User: The target is a minor tail protein: MSELKPFPFTIHSVEVAYPERSSKVRLGGGWSHTQKPAGPPARTFTLTFNAMKYYLNDEGLIDAEANIETNIHALDLFYQEHEQHKHFLYEHYAYGSLVVIFDVPFKTPKLLPGGDGATQSFTIQLVEIPV
The starting design is an 80-residue minibinder: MKEELKKKFKEEFKELYKEIKEMKKNDPNYKEKRKKLYKEIFETFLENNKDEFKEEYEDIKNDPYQRAFLLSYLIEALKQ

Structure prediction before any mutation:
């Protein structure tokens, strides 16, 4: 059995969202019922990054191996390995270790001019896989 | 625009890239030789296509990260 890879990148902040899972049924005569969905909710997490950058290797090319936790190219490769379907582990400061996937395609951020590989702040969205 | 640059780069440097791939990795100067060749390739490509880059030419030329990002992208086209 293969182990899930942890998400190792340094996160500035995280926001949690719960899905809308209630359904409403309108009955003749004006009655309304709300049904509780089955199973635990699939939470979504919006992660904000502001301390990640691109790194250069000794040949002056973009590097994926240096300083993994702050390396945007390493994050890009992590996305390419998992895309929107392969499960990985996300360590949440309050909820502990969660199994997640990427909820939206990753877009690489733009370089800041003269920023030594720094980029605009960017976000990633994850969705929890209920167990 | 980027796809057109990719095609031009591949056509211009496909044969020189084969020379880079054939370099002996056990040569103690291997990294320096590759670095010089990548620099030469990129500077030649940038100068030959100066009109395509327009106002961005000076920014790319003078920023090692913008150069590295573009060069890394273009070199990936040679691997395909």
């Amino acid at each position: 059995m293969s182990e899930l890879k942890p998400f190792p990148f340094t996160i500035h902040s995280v926001e949690v969202a719960y899905p809308e899972r209630s359904s409403k049924v309108r009955l003749g005569g004006g009655w309304s019922h709300t049904q509780k969905p089955a199973g635990p909710p699939a939470r979504t997490f919006t992660l904000t990054f502001n301390a990640m950058k691109y790194y250069l290797n000794d040949e002056g090319l973009i590097d994926a191996e240096a300083n993994i936790e702050t390396n945007i190219h390493a994050l890009d490769l992590f996305y390419q390995e998992h895309e929107q379907h392969k499960h990985f582990l996300y360590e949440h400061y309050a909820y502990g270790s969660l199994v997640v996937i990427f909820d939206v395609p990753f877009k690489t951020p733009k370089l800041l001019p003269g920023g030594d590989g720094a980029t605009q702040s960017f976000t990633i969205q994850l969705v929890e896989i209920p167990v | 625009m980027k796809e057109e640059l990719k095609k031009k780069f591949k056509e211009e440097f496909k044969e020189l890239y084969k020379e880079i791939k054939e370099m002996k990795k056990n040569d103690p100067n291997y990294k320096e030789k590759r670095k010089k060749l990548y620099k030469e390739i990129f500077e030649t490509f940038l100068e030959n296509n100066k009109d395509e880059f327009k106002e961005e030419y000076e920014d790319i030329k003078n920023d090692p990260y913008q150069r590295a990002f573009l060069l890394s992208y273009l070199i990936e086209a040679l691997k395909q």
How does it sit on the target?

Advisor: Two binder helices lie against target loops. On helix 2, K31 and R34 form salt bridges with target D58 and E59, while K35 rests on E59 and Y38 on L61. On helix 4, Y65 nestles among target Y54, L56, D116 and G117, hydrogen bonding to the D116 backbone. Binder A68, F69, L71 and I75 cover a hydrophobic patch around target L61 and I62, and S72 hydrogen bonds to the I62 backbone. All structures and outcomes here come from computational prediction, not measurement.

User: Which way does binding move with Y65→R/I75→V, replacing that tyrosine and an isoleucine touching target L61?

Advisor: Downward: predicted binding deteriorates, so the starting design remains the parent sequence. The mutant cannot be placed reliably on the target. Losing the aromatic ring is a plausible cause, but the shorter valine may contribute.

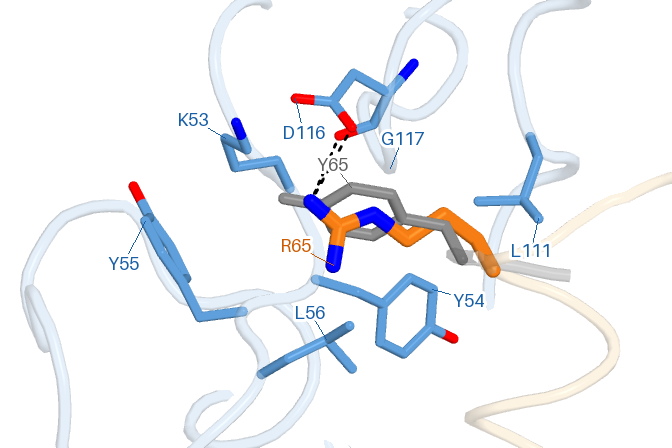
Y65→R, with the old side chain gray, the new one orange, and target residues including Y54, L56 and D116 blue. The close-ups each come from a single predicted structure, whose polar contacts are dashed; the description keeps to bonds found in a majority of the models.

User: F69 touches target Y54, I62 and L111, and S72 bonds to I62. Can I order F69→L/S72→T without losing binding?

Advisor: Yes, binding is predicted to improve, and this becomes the parent sequence. Both positions keep their partners, and binder Q66 now reaches target L111. Leucine may fit more comfortably, while threonine keeps the hydroxyl and adds a methyl group, but their contributions cannot be separated.

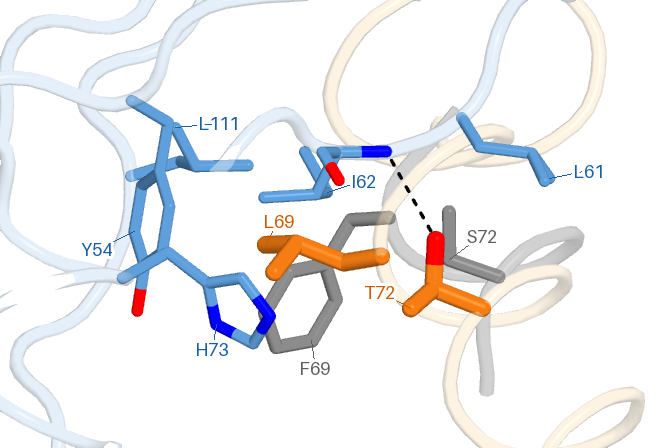
F69→L/S72→T beside target Y54, I62 and L111.

User: A68 now rests on target L61 and I62, and L71 on L61. Would you expect A68→G/L71→M to destabilise the complex?

Advisor: No, the modelled complex is stabilised, and both substitutions carry forward. G68 only grazes the loop and M71 stays on L61. Binder K35 gains a hydrogen bond to the target D58 backbone, while R34 loses some packing against E59. Less bulk and a flexible methionine may together let the loop settle better.

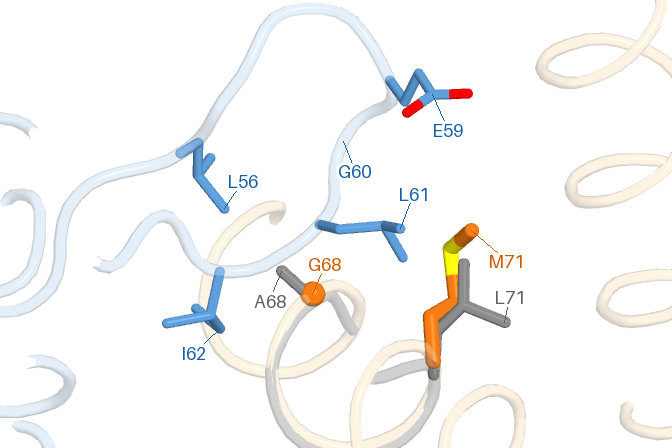
A68→G/L71→M against target L56, G60, L61 and I62.

User: Q66 touches target L111, and T72 bonds to the I62 backbone. Would Q66→V/T72→V be worth keeping?

Advisor: No, predicted binding declines sharply. V66 hardly reaches L111, and V72 touches I62 without the hydrogen bond. Binder R34, K35 and Y38 also lose interactions. Valine resembles threonine in shape, so the missing hydroxyl is a reasonable suspect, though it is not tested alone.

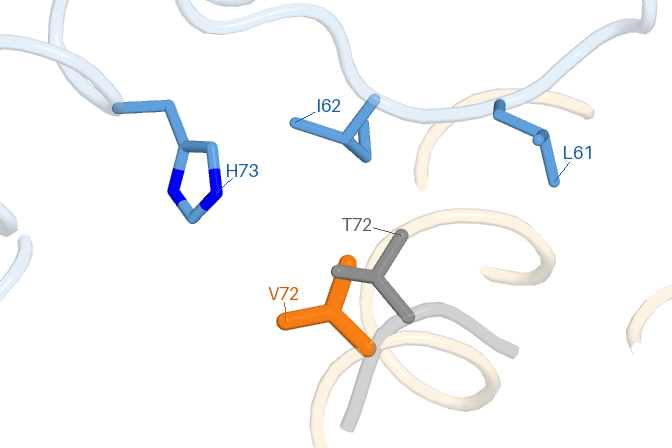
T72→V near target L61, I62 and H73.

User: N48 has no lasting target contact, while Q66 meets target L111. Which way does N48→E/Q66→F move binding?

Advisor: Neither way appreciably, in the prediction, so the parent sequence stays. E48 remains uninvolved. F66 touches target L111 and P113, and binder D63 bonds to the target G114 backbone, but these additions bring no evident gain.

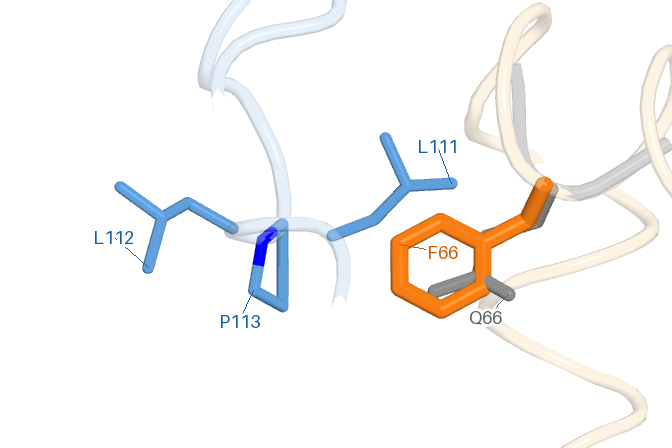
Q66→F beside target L111, L112 and P113.

User: R34 pairs with target E59, and L69 touches Y54, I62 and L111. Can I safely order R34→K/L69→Y?

Advisor: No, binding is expected to drop. K34 keeps the salt bridge, and Y69 keeps its neighbours while adding a hydrogen bond to target T108. The contacts don't explain the loss, though a larger, more polar residue may suit this patch less well.

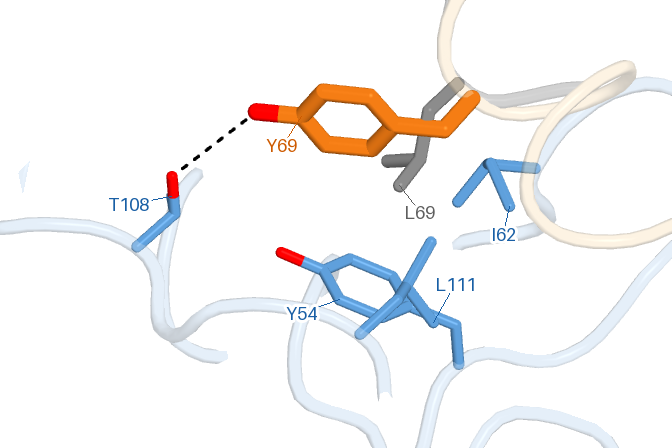
L69→Y among target Y54, I62, T108 and L111.

User: F42 makes no consistent target contact. Would F42→A destabilise the complex?

Advisor: No, computed stability stays about the same, and the parent sequence is retained. A42 is also off the interface. Binder K31 gains a salt bridge to target D58, while K35 loses its backbone bond and L69 leaves target L111, so small shifts may cancel.

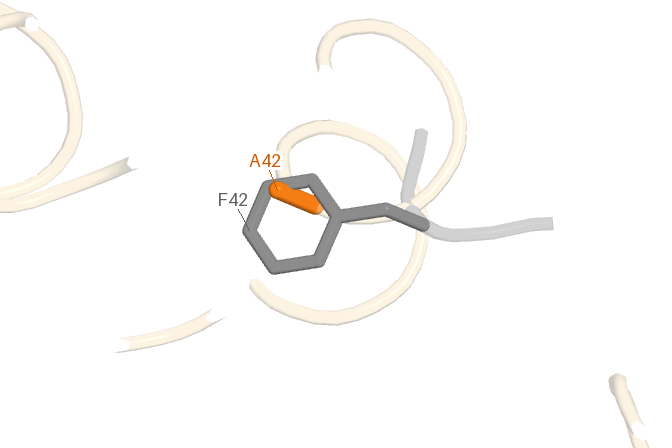
F42→A, with no target residue close enough to draw.

User: K36 is off the interface, and P64 just brushes target L56. Is K36→E/P64→K worth adopting?

Advisor: Not especially; predicted binding barely changes, so neither is kept. K64 lies more fully against L56, and E36 makes no steady contact. Both positions appear to tolerate these changes.

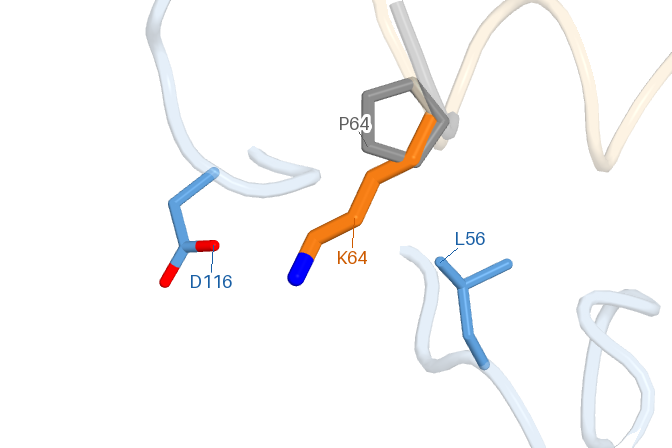
P64→K near target L56 and D116.

User: R34 pairs with target E59. Y65 now touches target Y54, Y55, L56, L111, D116 and G117, and bonds to D116. What direction does binding take with R34→K/Y65→W?

Advisor: Downward: modelled binding weakens. K34 has no steady partner, and W65 loses Y55 and the hydrogen bond. Tryptophan probably cannot mimic the tyrosine hydroxyl, but R34→K now appears in two weaker mutants and may share the blame.

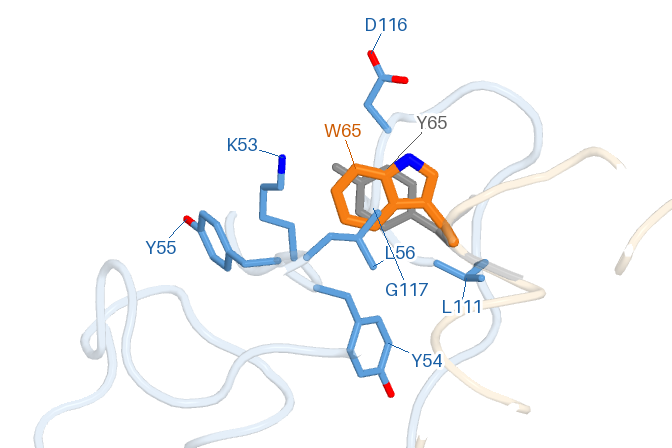
Y65→W among target Y54, Y55, L56 and D116.

User: With R34 on target E59 and M71 on L61, can I order R34→F/M71→L without worry?

Advisor: No, predicted binding drops. F34 loses hold of E59, and binder Y38 leaves target L61, although L71 still touches it. Removing the positive charge is a likely cause, but the return to leucine could matter too.

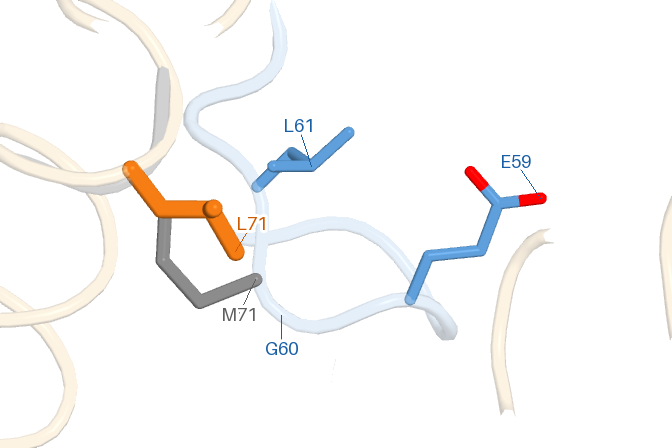
M71→L beside target E59, G60 and L61.

User: K7 has no regular target partner, and T72 bonds to the target I62 backbone. Would K7→E/T72→K destabilise the complex?

Advisor: Yes, the predicted destabilisation is large. E7 stays uninvolved. K72 touches target I62 and H73 and forms a salt bridge with D76, but the backbone bond disappears, as do interactions of binder R34, K35 and Y38. As with valine, losing the hydroxyl may unsettle the whole grip on the loop.

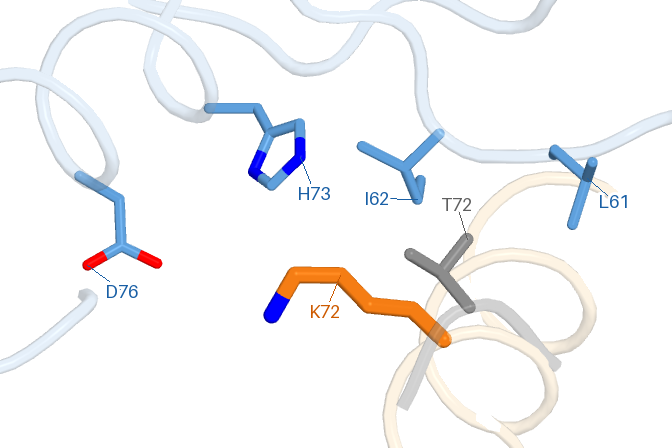
T72→K near target I62, H73 and D76.

User: K35 touches target D58 and E59, and Y65 sits between Y54 and D116. Would K35→M/Y65→M be worth keeping?

Advisor: No, computed binding falls steeply. M35 shifts to target L61, and M65 retains only Y54, L56 and G117. The hydrogen bonds to D58 and D116 vanish, along with binder R34's salt bridge. Hydrophobic contact alone seems a poor replacement for these polar links.

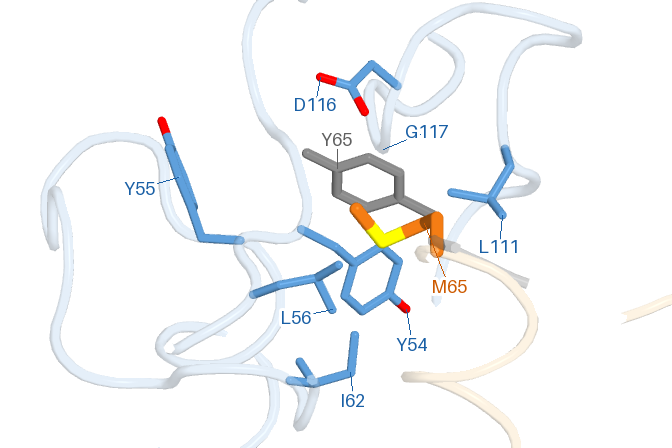
Y65→M among target Y54, L56, D116 and G117.

User: I20, on helix 1, makes no steady target contact. Which way does I20→L move binding?

Advisor: Upward: predicted binding improves, and I20→L joins the parent sequence. L20 is also off the interface, so contacts don't explain the gain. Better packing within the binder is one possibility.

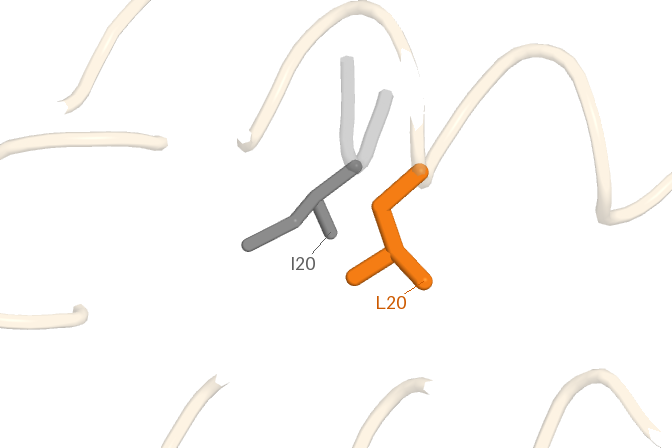
I20→L, with no target residue near enough to show.

User: K7 on helix 1 and K79 on helix 4 both lack lasting target contacts. Can I order K7→R/K79→E without losing binding?

Advisor: No, binding is predicted to drop. Neither new residue engages the target, leaving the cause unclear. The charge reversal might be unfavourable toward an acidic site, but that is speculation.

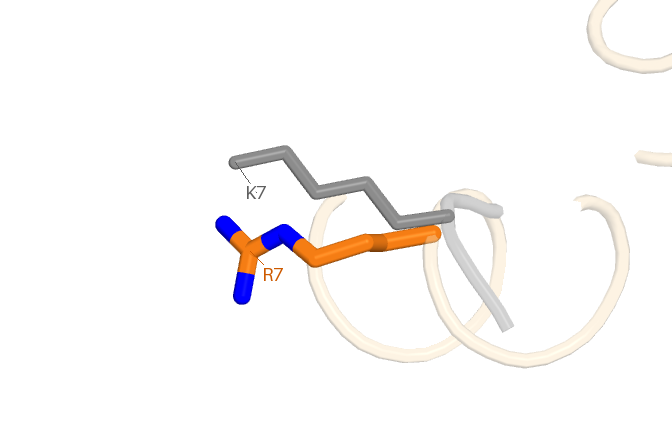
K7→R, with no target residue within drawing range.

User: Q66 rests on target L111, and E76 has no steady target partner. Would Q66→F/E76→K destabilise the complex?

Advisor: No, modelled stability is about level, and the parent sequence stays. K76 remains uninvolved. F66 again adds target P113 and binder D63 bonds to G114, but Y65 loses a hydrogen bond to target D116, perhaps offsetting them.

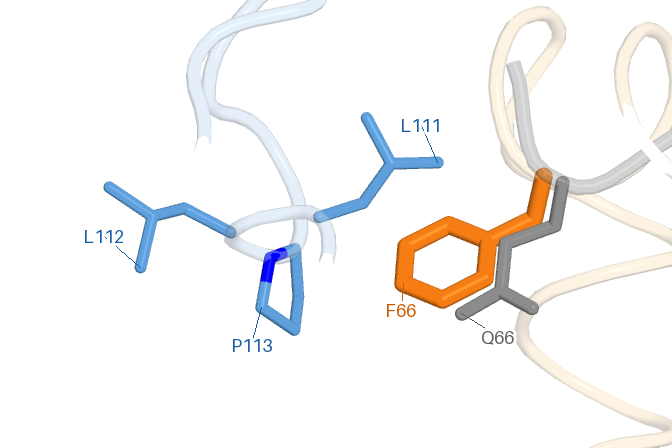
Q66→F alongside target L111, L112 and P113.

User: Would Q66→F alone, replacing that glutamine on target L111, be worth keeping?

Advisor: No, predicted binding declines. The target P113 and G114 contacts return, and binder I60 also reaches P113, but K35 and Y38 lose interactions at target D58 and E59. In isolation, phenylalanine brings new contacts that apparently contribute little.

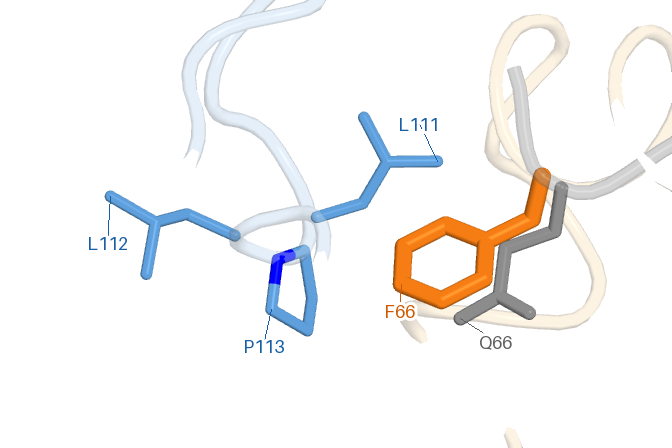
Q66→F next to target L111, L112 and P113.

User: E40 lies off the interface, and Q66 is still on target L111. What is the direction for E40→I/Q66→F?

Advisor: Downward: computed binding deteriorates. I40 makes no steady contact, and the target P113 and G114 contacts recur. Helix 2 keeps its interactions this time, so losing them cannot be a general explanation for phenylalanine's failure to help.

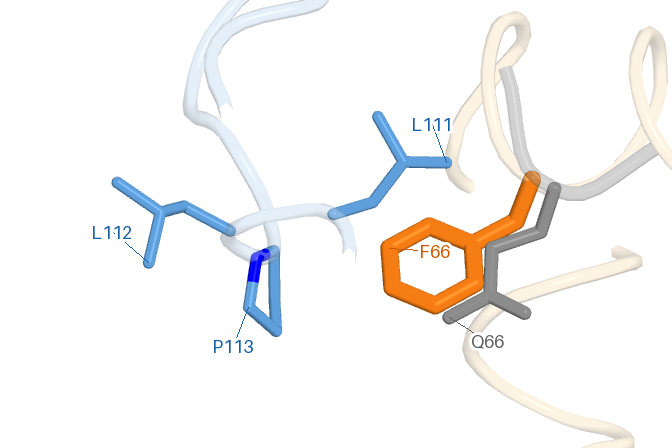
Q66→F with target L111, L112 and P113.

User: R34 pairs with target E59, and G68 skims L56, G60, L61 and I62. Can I safely order R34→Y/G68→H?

Advisor: No, a large loss of binding is predicted. Y34 scarcely reaches E59. H68 presses on target L56 and I62, while binder Y65 loses Y55 and L56, and K35 loses its bond to D58. Histidine may crowd the loop, although the missing salt bridge could matter as much.

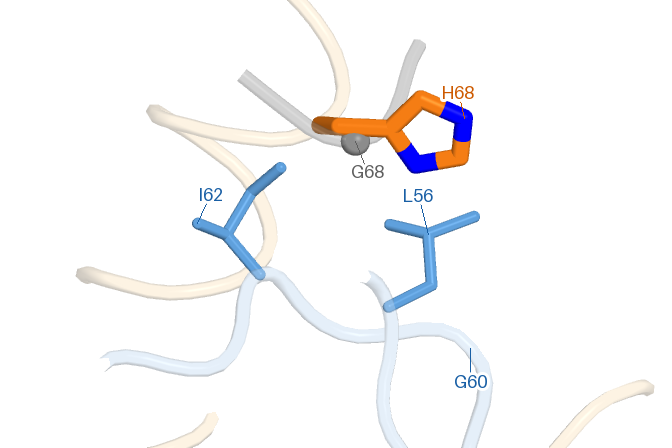
G68→H against target L56, G60 and I62.

User: Which design comes out best?

Advisor: The one carrying I20→L/A68→G/F69→L/L71→M/S72→T, which has a confidently modelled interface and far better predicted binding than the start: MKEELKKKFKEEFKELYKELKEMKKNDPNYKEKRKKLYKEIFETFLENNKDEFKEEYEDIKNDPYQRGLLMTYLIEALKQ

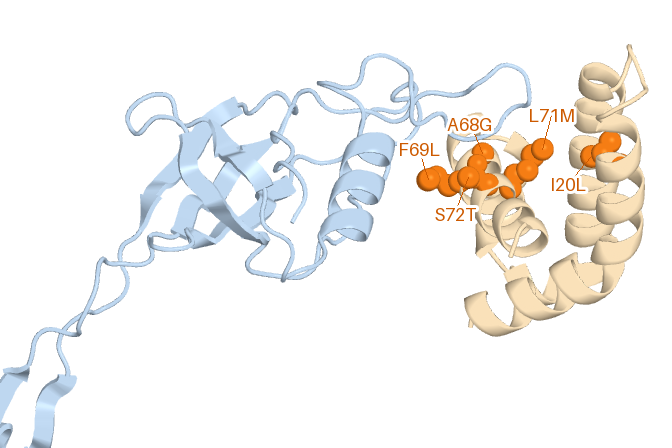
The whole final complex, with the target pale blue, the binder pale orange and side chains that differ from the start as orange spheres.

User: What does this target want from a binder?

Advisor: The predictions favor a close-fitting helix 4 secured by hydrogen bonds. Binder Y65 offers a ring to target Y54 and L56 and a hydroxyl to D116, while T72 offers a small hydroxyl-bearing side chain to the I62 backbone. Between them, the favored combination is G68 to leave room, L69 against target Y54, I62 and L111, and M71 on L61. On helix 2, positive K31, R34 and K35 meet the target's acidic D58 and E59, with binder Y38 covering L61. Away from the interface, L20 is preferred to isoleucine.

The predictions argue against replacing binder Y65 or R34, removing the hydroxyl at 72, or adding bulk at 68 or 69, although those lessons come from paired substitutions. They also favor keeping Q66 over phenylalanine, whose extra contacts never yield better predicted binding.